# Mutating a minibinder against a Flavobacteriaceae phosphoribosyltransferase domain

The target is a phosphoribosyltransferase domain-containing protein from unclassified Flavobacteriaceae.

Target sequence: MKDMKNYHFTIDEMHEALINIKKQINKTEWFPEQILSVNRGGCVPGVYLSHAINVPHKVLDVQLRYDNNNPNLEVLRKSIISSSNILIIDDINDTGATFEFIKKSYDSRVTNIRYAALIDNISSSFKVNFRGKKIDKSLDSTWIIFPWEKEMG

Starting minibinder: MTEKERKKERLIREFEAEYDKLKRVGKYIREGNDTEETREIYRGAGQRVNELKVQIKEIIAEIKAEQ

The predicted pose of the binder on its target:
């Protein structure tokens, strides 16, 4: 059994990761009209990115935990109506399950959705378009602790 | 409700119907029912959804211009 190590991801590292994501977007001919952050962990980087690239932000509530029976795709559906280029962002692309669920809910024929993660596990089943930092959990089972996950008080 | 707002609501309802059709036929094709007929239906639904997106954007702009 591999030893688990904790890595405390800092706010400064988040800013650096978002700068990397912004640079990657700017190297393409694609630019988002709308940012959708995956609730909850995606919301913090999503709001920061929204300000950094001046793009509207909304929250996509699609948790796939075993205790969530009602993922809500309404925000995505409404965004597809009004926007062609949509960026979906989360804090980490770990297994890829959340991104796969979202991707299966729409048809790429009528929307041009791309995906970003602050931290991209390259052994994930889902390949994001933009990433802040790469990790490989097949080689190193480090546990990422984000700054908004710290206990307050 | 204004005549333009009523038109917007009609367009959105049509969009939702065509979008659901597009997803259903796309799934049907991926499940092994890939024929000339199913491809034609799929292509037509996609084209109509994209036309509706344009029309909805236009009517929203017209409504805002009147405010």
């Amino acid at each position: 059994m591999k030893d688990m190590k904790n890595y405390h991801f800092t706010i400064d590292e988040m800013h650096e990761a978002l700068i990397n994501i912004k640079k990657q977007i700017n190297k393409t001919e694609w630019f988002p009209e709308q940012i959708l952050s995956v609730n909850r962990g995606g919301c913090v980087p999503g709001v920061y990115l929204s300000h950094a690239i001046n793009v509207p932000h909304k929250v996509l509530d699609v948790q796939l935990r075993y205790d969530n029976n009602n993922p809500n795709l309404e925000v995505l559906r409404k965004s597809i109506i009004s926007s062609s280029n949509i960026l979906i962002i989360d804090d980490i692309n770990d297994t890829g399950a959340t991104f796969e669920f979202i991707k299966k809910s729409y048809d790429s024929r009528v929307t041009n959705i791309r995906y970003a993660a602050l931290i991209d596990n390259i052994s994930s089943s889902f390949k994001v378009n933009f990433r802040g930092k790469k990790i490989d959990k097949s080689l190193d089972s480090t546990w990422i602790i984000f700054p908004w996950e710290k206990e307050m008080g | 409700m204004t005549e333009k707002e009523r038109k917007k609501e009609r367009l959105i309802r049509e969009f939702e119907a065509e979008y659901d059709k597009l997803k259903r036929v796309g799934k049907y094709i991926r499940e092994g029912n890939d024929t000339e007929e199913t491809r034609e239906i799929y292509r037509g639904a996609g084209q109509r959804v994209n036309e509706l997106k344009v029309q909805i954007k236009e009517i929203i702009a017209e409504i805002k211009a009147e405010q």

All structures and effects described here are computed predictions, and none has been confirmed by experiment.

## 1. K57R

Lys57, on the binder's second helix, only grazes target Ser82. Its mutation to arginine is predicted to be neutral, so the starting sequence remains the working design. Arg57 rests against Ser82 and forms a salt bridge with target Glu33, a pairing that may be too exposed to add much.

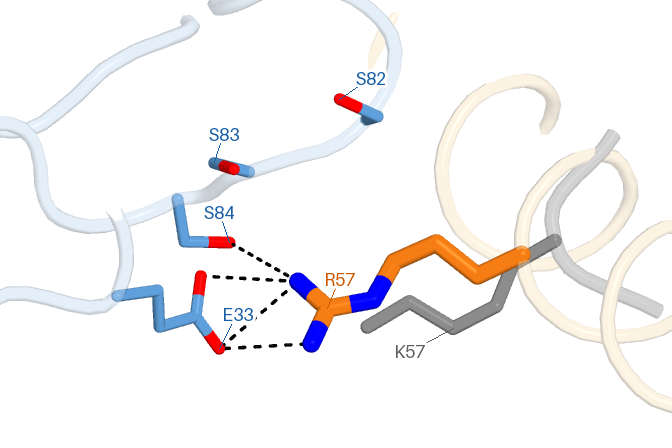
K57R near target Glu33, Ser82, Ser83 and Ser84, with the old side chain gray, the new one orange and target residues blue. Dashes in these pictures mark polar contacts in a single prediction; the text follows the consensus of the predictions, so the two can differ.

## 2. N50T

Binder Asn50, also on helix 2, lies against target Val110. Threonine here is predicted to impair binding and is not kept. The mutant has no reliable placement on the target; a β-branched side chain may fit this helical position less well.

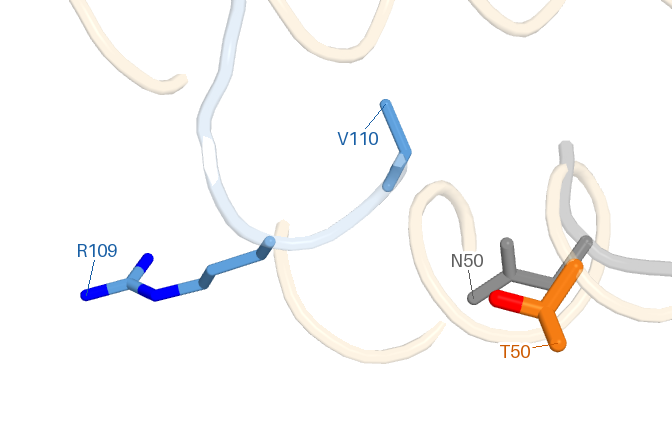
N50T beside target Arg109 and Val110.

## 3. K23L

On helix 1, binder Lys23 makes only glancing contact with target Ser105. The predicted effect of leucine is strongly positive, and this mutant becomes the working design. Leu23 packs against target Tyr106 and Asp107, while binder Tyr19 gains contact with target Ile80 and binder Asp20 forms a salt bridge with target Arg77. A compact nonpolar side chain probably lets the helix settle against this loop.

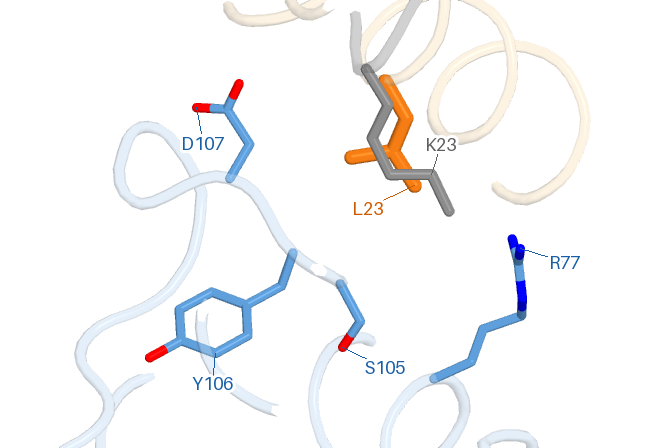
K23L with target Arg77, Ser105, Tyr106 and Asp107.

## 4. L23K and K57I

In the working design, Leu23 covers target Tyr106 and Asp107, and Lys57 now pairs with target Glu33. Restoring lysine at 23 while placing isoleucine at 57 is predicted to be strongly deleterious, and the mutant is dropped. The binder docks differently, with Ile57 against target Arg77 and Ile80 and Lys23 lacking a stable partner. Losing the leucine is a likely cause, though Ile57 may contribute.

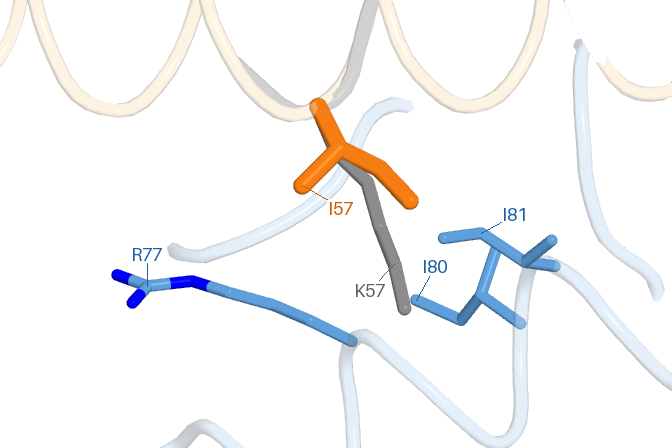
K57I near target Arg77, Ile80 and Ile81, with the old binder superimposed on the new pose.

## 5. E58A

Binder Glu58, on helix 2, has no lasting contact with the target. Alanine is predicted to leave binding about the same and is not adopted. It makes no steady contact either, as expected of a position outside the interface.

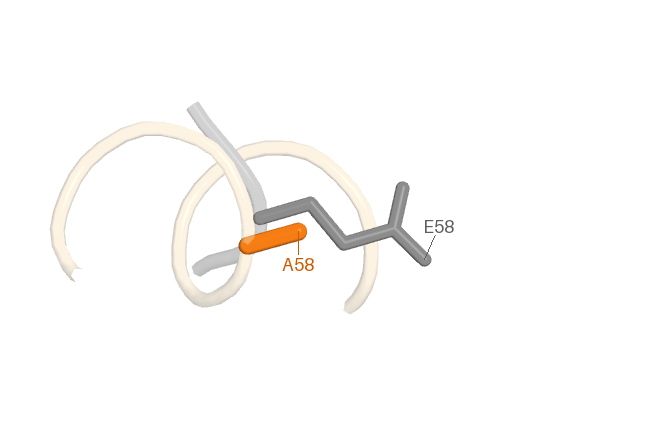
E58A, with no target residue close enough to be drawn.

## 6. N50Y

Binder Asn50 touches target Val110 and, in the working design, hydrogen-bonds to the backbone of target Arg109. Tyrosine is predicted to impair binding severely and is rejected. The ring finds no stable partner, binder Tyr19 shifts from target Ile80 to Tyr106, and binder Tyr42 stops packing against target Asp107. The added bulk may disturb the fit of both helices.

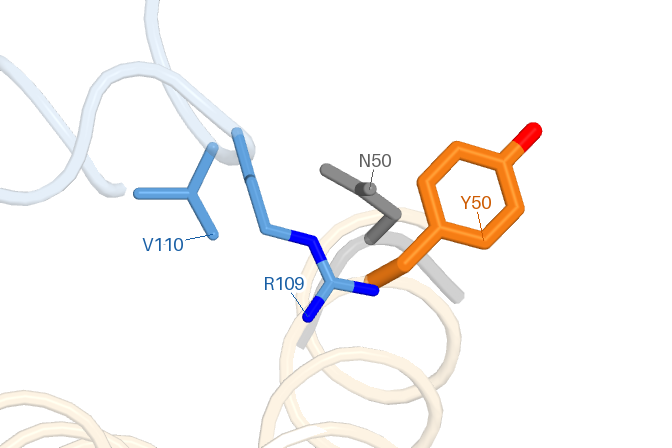
N50Y beside target Arg109 and Val110.

## 7. K57N

This mutation replaces binder Lys57, the partner of target Glu33, with asparagine. It is predicted to be neutral, and the working design stands. Asn57 hydrogen-bonds to the backbone of target Ile81. Binder Tyr19 trades contact with target Val110 for a bond to the Ser105 backbone, and binder Lys53 loses its bond to target Ser83. The salt bridge appears replaceable.

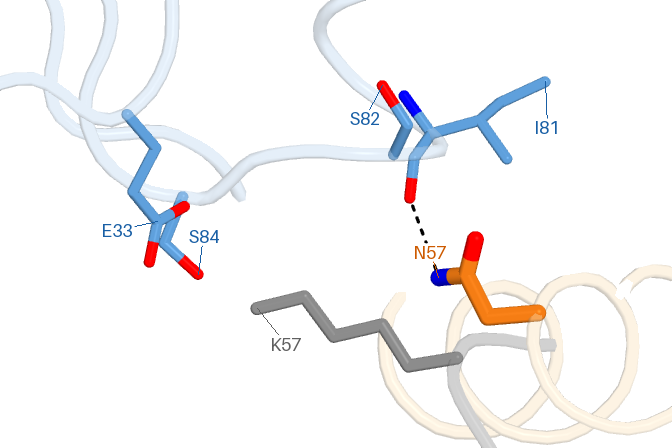
K57N among target Glu33, Ile81, Ser82 and Ser84.

## 8. K53A

From helix 2, binder Lys53 hydrogen-bonds to the backbones of target Ile80, Ser83 and Val110. The predicted effect of alanine is strongly negative, so lysine stays. No dependable complex emerges. The lysine's ammonium group probably anchors the binder among the carbonyl oxygens where a target helix ends, which a methyl group cannot do.

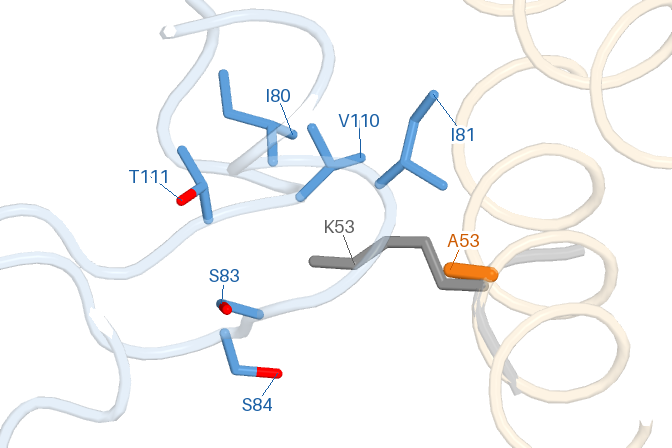
K53A superimposed on the earlier pose, with target Ile80, Ile81, Ser83, Ser84, Val110 and Thr111.

## 9. L22V

Binder Leu22 reaches from helix 1 to target Asp107 and Val110. Shortening it to valine is predicted to be highly deleterious, and leucine is retained. Val22 touches only Asp107, and binder Asn50 also loses Val110. The shorter side chain probably leaves a gap, and valine is a poorer helix former.

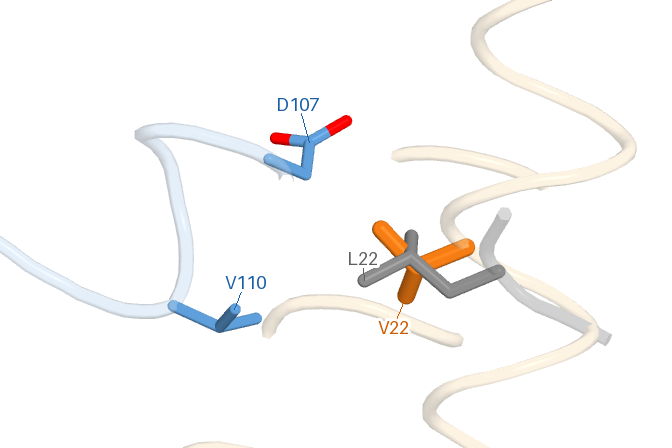
L22V with target Asp107 and Val110.

## 10. F15Y

Binder Phe15, on helix 1, rests on target Ile81. Adding a hydroxyl to make tyrosine is predicted to impair binding, so the mutation is set aside. The ring still meets Ile81, but binder Lys53 loses its bond to target Ser83. That loss is tolerated in K57N, so a polar group in nonpolar surroundings may be the greater cost.

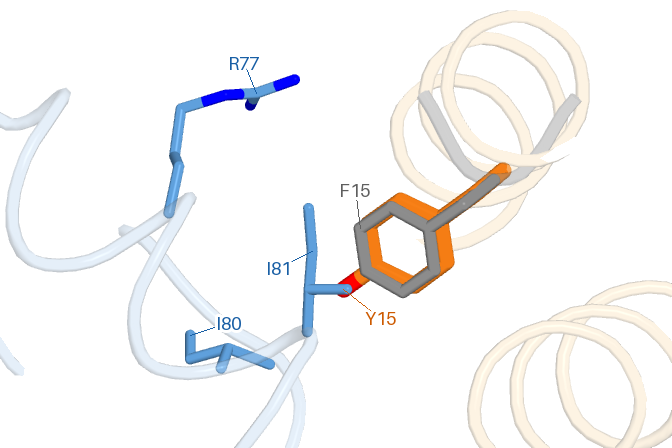
F15Y near target Arg77, Ile80 and Ile81.

## 11. L23Y and K57E

Tyrosine replaces binder Leu23, which contacts target Tyr106 and Asp107, and glutamate replaces binder Lys57, which pairs with target Glu33. The predicted effect is strongly negative, and neither is kept. The binder's position becomes uncertain. Tyr23 could crowd the loop and Glu57 could repel Glu33, but their effects cannot be separated.

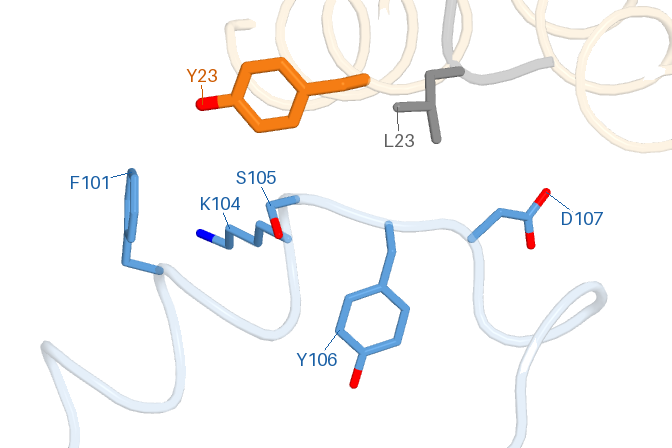
L23Y with target Phe101, Lys104, Ser105, Tyr106 and Asp107.

## 12. E16H and G46L

Binder Glu16, on helix 1, just brushes target Arg77, and binder Gly46, on helix 2, scarcely reaches target Val110. Histidine at 16 with leucine at 46 is predicted to improve binding, and both enter the working design.

His16 packs against and hydrogen-bonds to Arg77, Leu46 lies on target Arg109, and binder Tyr19 gains a bond to the target Asp107 backbone. Binder Leu22 and Asn50 give up Val110, and binder Tyr42 gives up Arg109. Both new side chains plausibly cover arginine surface, and leucine should also steady the helix, but neither can take the credit alone.

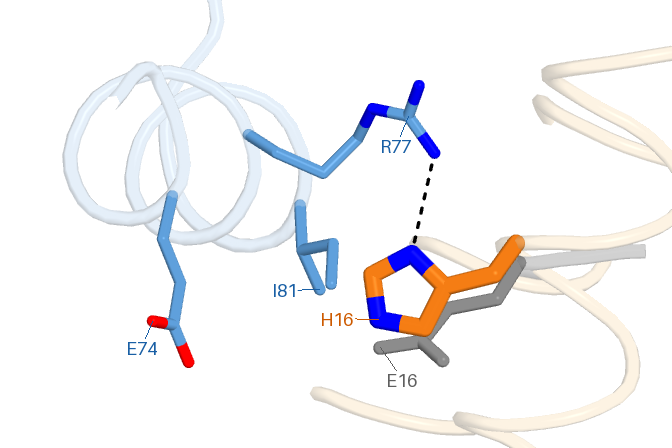
E16H near target Glu74, Arg77 and Ile81.

## 13. V49A

Binder Val49, on helix 2, sits against target Val110. Trimming it to alanine is predicted to be deleterious, and valine stays. Ala49 loses the contact and its neighbors rearrange: binder Phe15 reaches Val110, Tyr42 regains target Arg109, His16 moves onto target Ile81, and both His16 and Tyr19 stop packing on target Arg77. These shifts apparently fail to replace the direct hydrophobic contact.

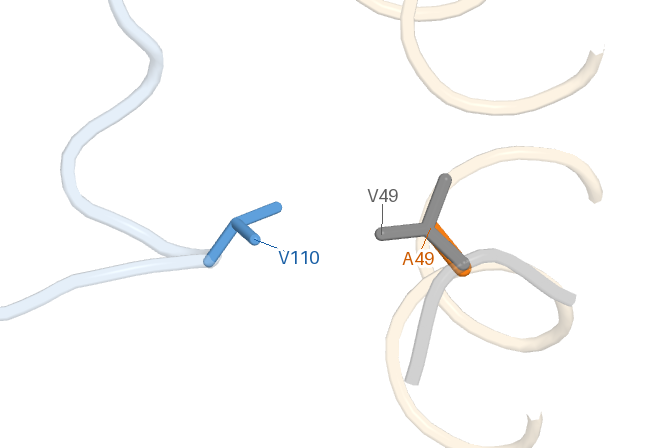
V49A opposite target Val110.

## 14. F15W and L46S

Binder Phe15, on target Ile81, becomes tryptophan, and binder Leu46, on target Arg109, becomes serine. The pair is predicted to impair binding markedly and is discarded. Trp15 spans target Ile80 and Ile81, whereas Ser46 only skims Arg109 and Val110. Binder Tyr42 regains Arg109, but His16 loses its bond to target Arg77 and Lys53 its bond to Val110. An oversized ring, the lost leucine or both could be responsible.

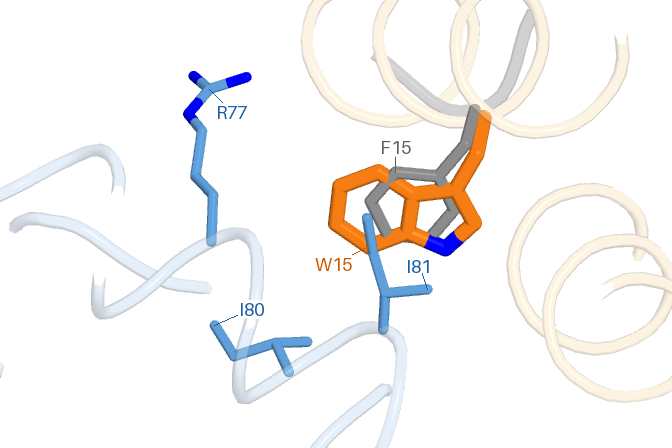
F15W with target Arg77, Ile80 and Ile81.

## 15. I56M

Binder Ile56 meets target Ile81 from helix 2. With methionine, the predicted effect is negative, and the working design is unchanged. Met56 keeps the contact and binder Lys53 adds packing against target Val110, so the contacts do not explain the decline.

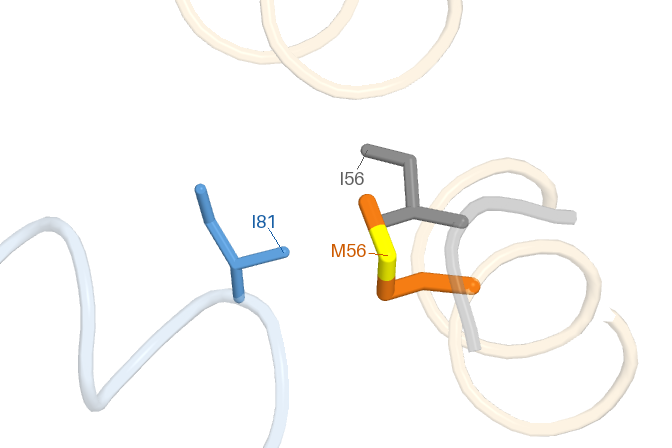
I56M beside target Ile81.

## 16. F15Y and K53G

Tyrosine again replaces binder Phe15 at target Ile81. Glycine replaces binder Lys53, which now packs on Ile81 while bonding to the target backbone at Ile80, Ser83 and Val110. The mutant is predicted to be strongly deleterious and is rejected. No convincing docking results, consistent with the separate predicted costs of F15Y and of removing the lysine.

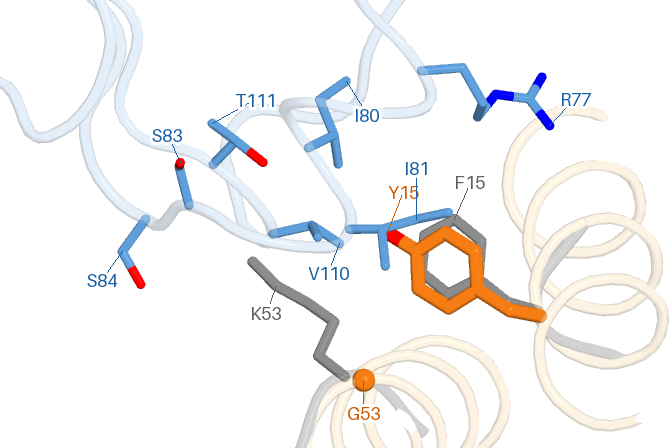
K53G and F15Y superimposed on the earlier pose, with target Arg77, Ile80, Ile81, Ser83, Ser84, Val110 and Thr111.

## 17. L23A and Y42R

Binder Leu23, against target Tyr106 and Asp107, becomes alanine. Binder Tyr42, which hydrogen-bonds to Asp107 from helix 2, becomes arginine. Together they are predicted to impair binding greatly, and neither is carried forward. The complex is poorly defined. Alanine probably cannot fill the leucine's space, and arginine, though complementary to Asp107, would lie near target Arg109.

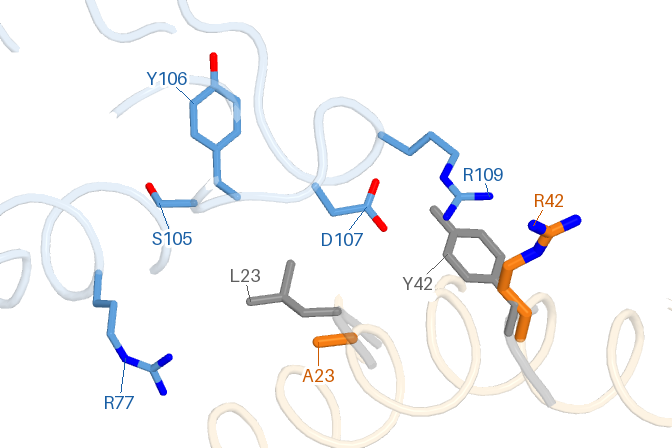
L23A and Y42R with target Arg77, Ser105, Tyr106, Asp107 and Arg109.

## 18. L22P and L23Q

Binder Leu22 and Leu23 both touch target Asp107, and Leu23 also touches Tyr106. Changing them to proline and glutamine, respectively, has a strongly negative predicted effect, so both leucines stay. The mutant cannot be placed reliably. Proline probably distorts helix 1, while glutamine makes a nonpolar contact polar.

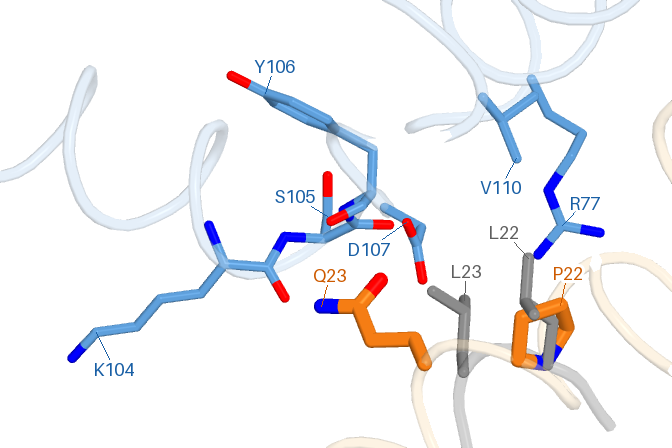
L23Q and L22P superimposed on the earlier pose, with target Arg77, Lys104, Ser105, Tyr106, Asp107 and Val110.

## 19. H16A and K53D

Alanine replaces binder His16, the partner of target Arg77, and aspartate replaces binder Lys53, which bonds to the target backbone at Ile80, Ser83 and Val110. The combination is predicted to be highly deleterious and is not adopted. No trustworthy arrangement is found. A short, negative side chain should suit the carbonyl site poorly, and the share due to H16A is unknown.

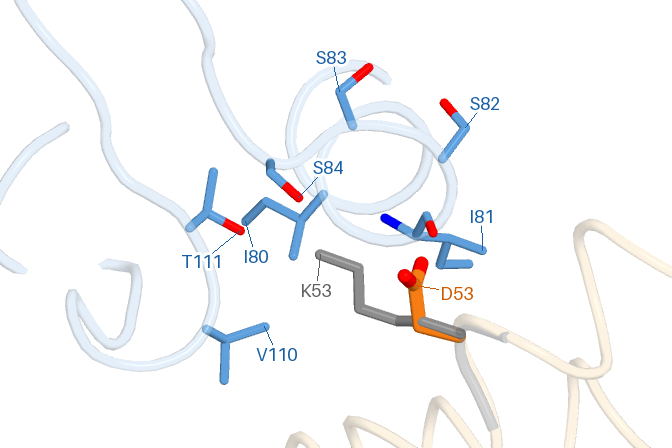
K53D superimposed on the earlier pose, with target Ile80, Ile81, Ser82, Ser83, Ser84, Val110 and Thr111.

## What the predictions favor

The best design carries E16H, K23L and G46L. It has a confidently modelled interface and is predicted to bind far better than the starting minibinder.

Final sequence: MTEKERKKERLIREFHAEYDKLLRVGKYIREGNDTEETREIYRGALQRVNELKVQIKEIIAEIKAEQ

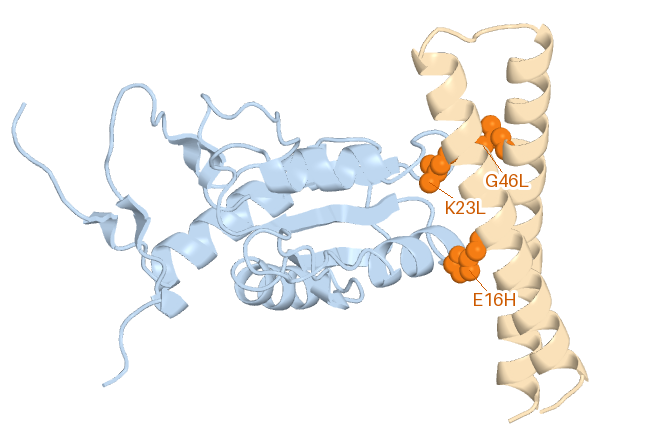
The final complex, with the target pale blue, the binder pale orange and the side chains that differ from the start as orange spheres.

The predictions favor a lysine at binder position 53, bonded to the target backbone and flanked by well-fitted nonpolar side chains. These are Phe15 and Ile56 on target Ile81, Val49 on target Val110, and Leu22 and Leu23 along the target's Tyr106–Asp107 loop. Leucine at 23 gives the clearest single gain.

Around this core, binder His16 and Asp20 engage target Arg77, and binder Leu46 covers target Arg109, although His16 and Leu46 are supported only as a pair. Binder Tyr19 spans target Arg77, Ile80 and Val110 and, like binder Tyr42, hydrogen-bonds to target Asp107. Binder position 57 accepts lysine, arginine or asparagine, and position 58 tolerates alanine.

The changes to avoid in the binder are removing Lys53, shrinking Leu22 or Val49, and putting threonine or tyrosine at 50. Even the conservative F15Y and I56M are predicted to weaken binding, which suggests that this target needs a close match in shape as well as in chemistry.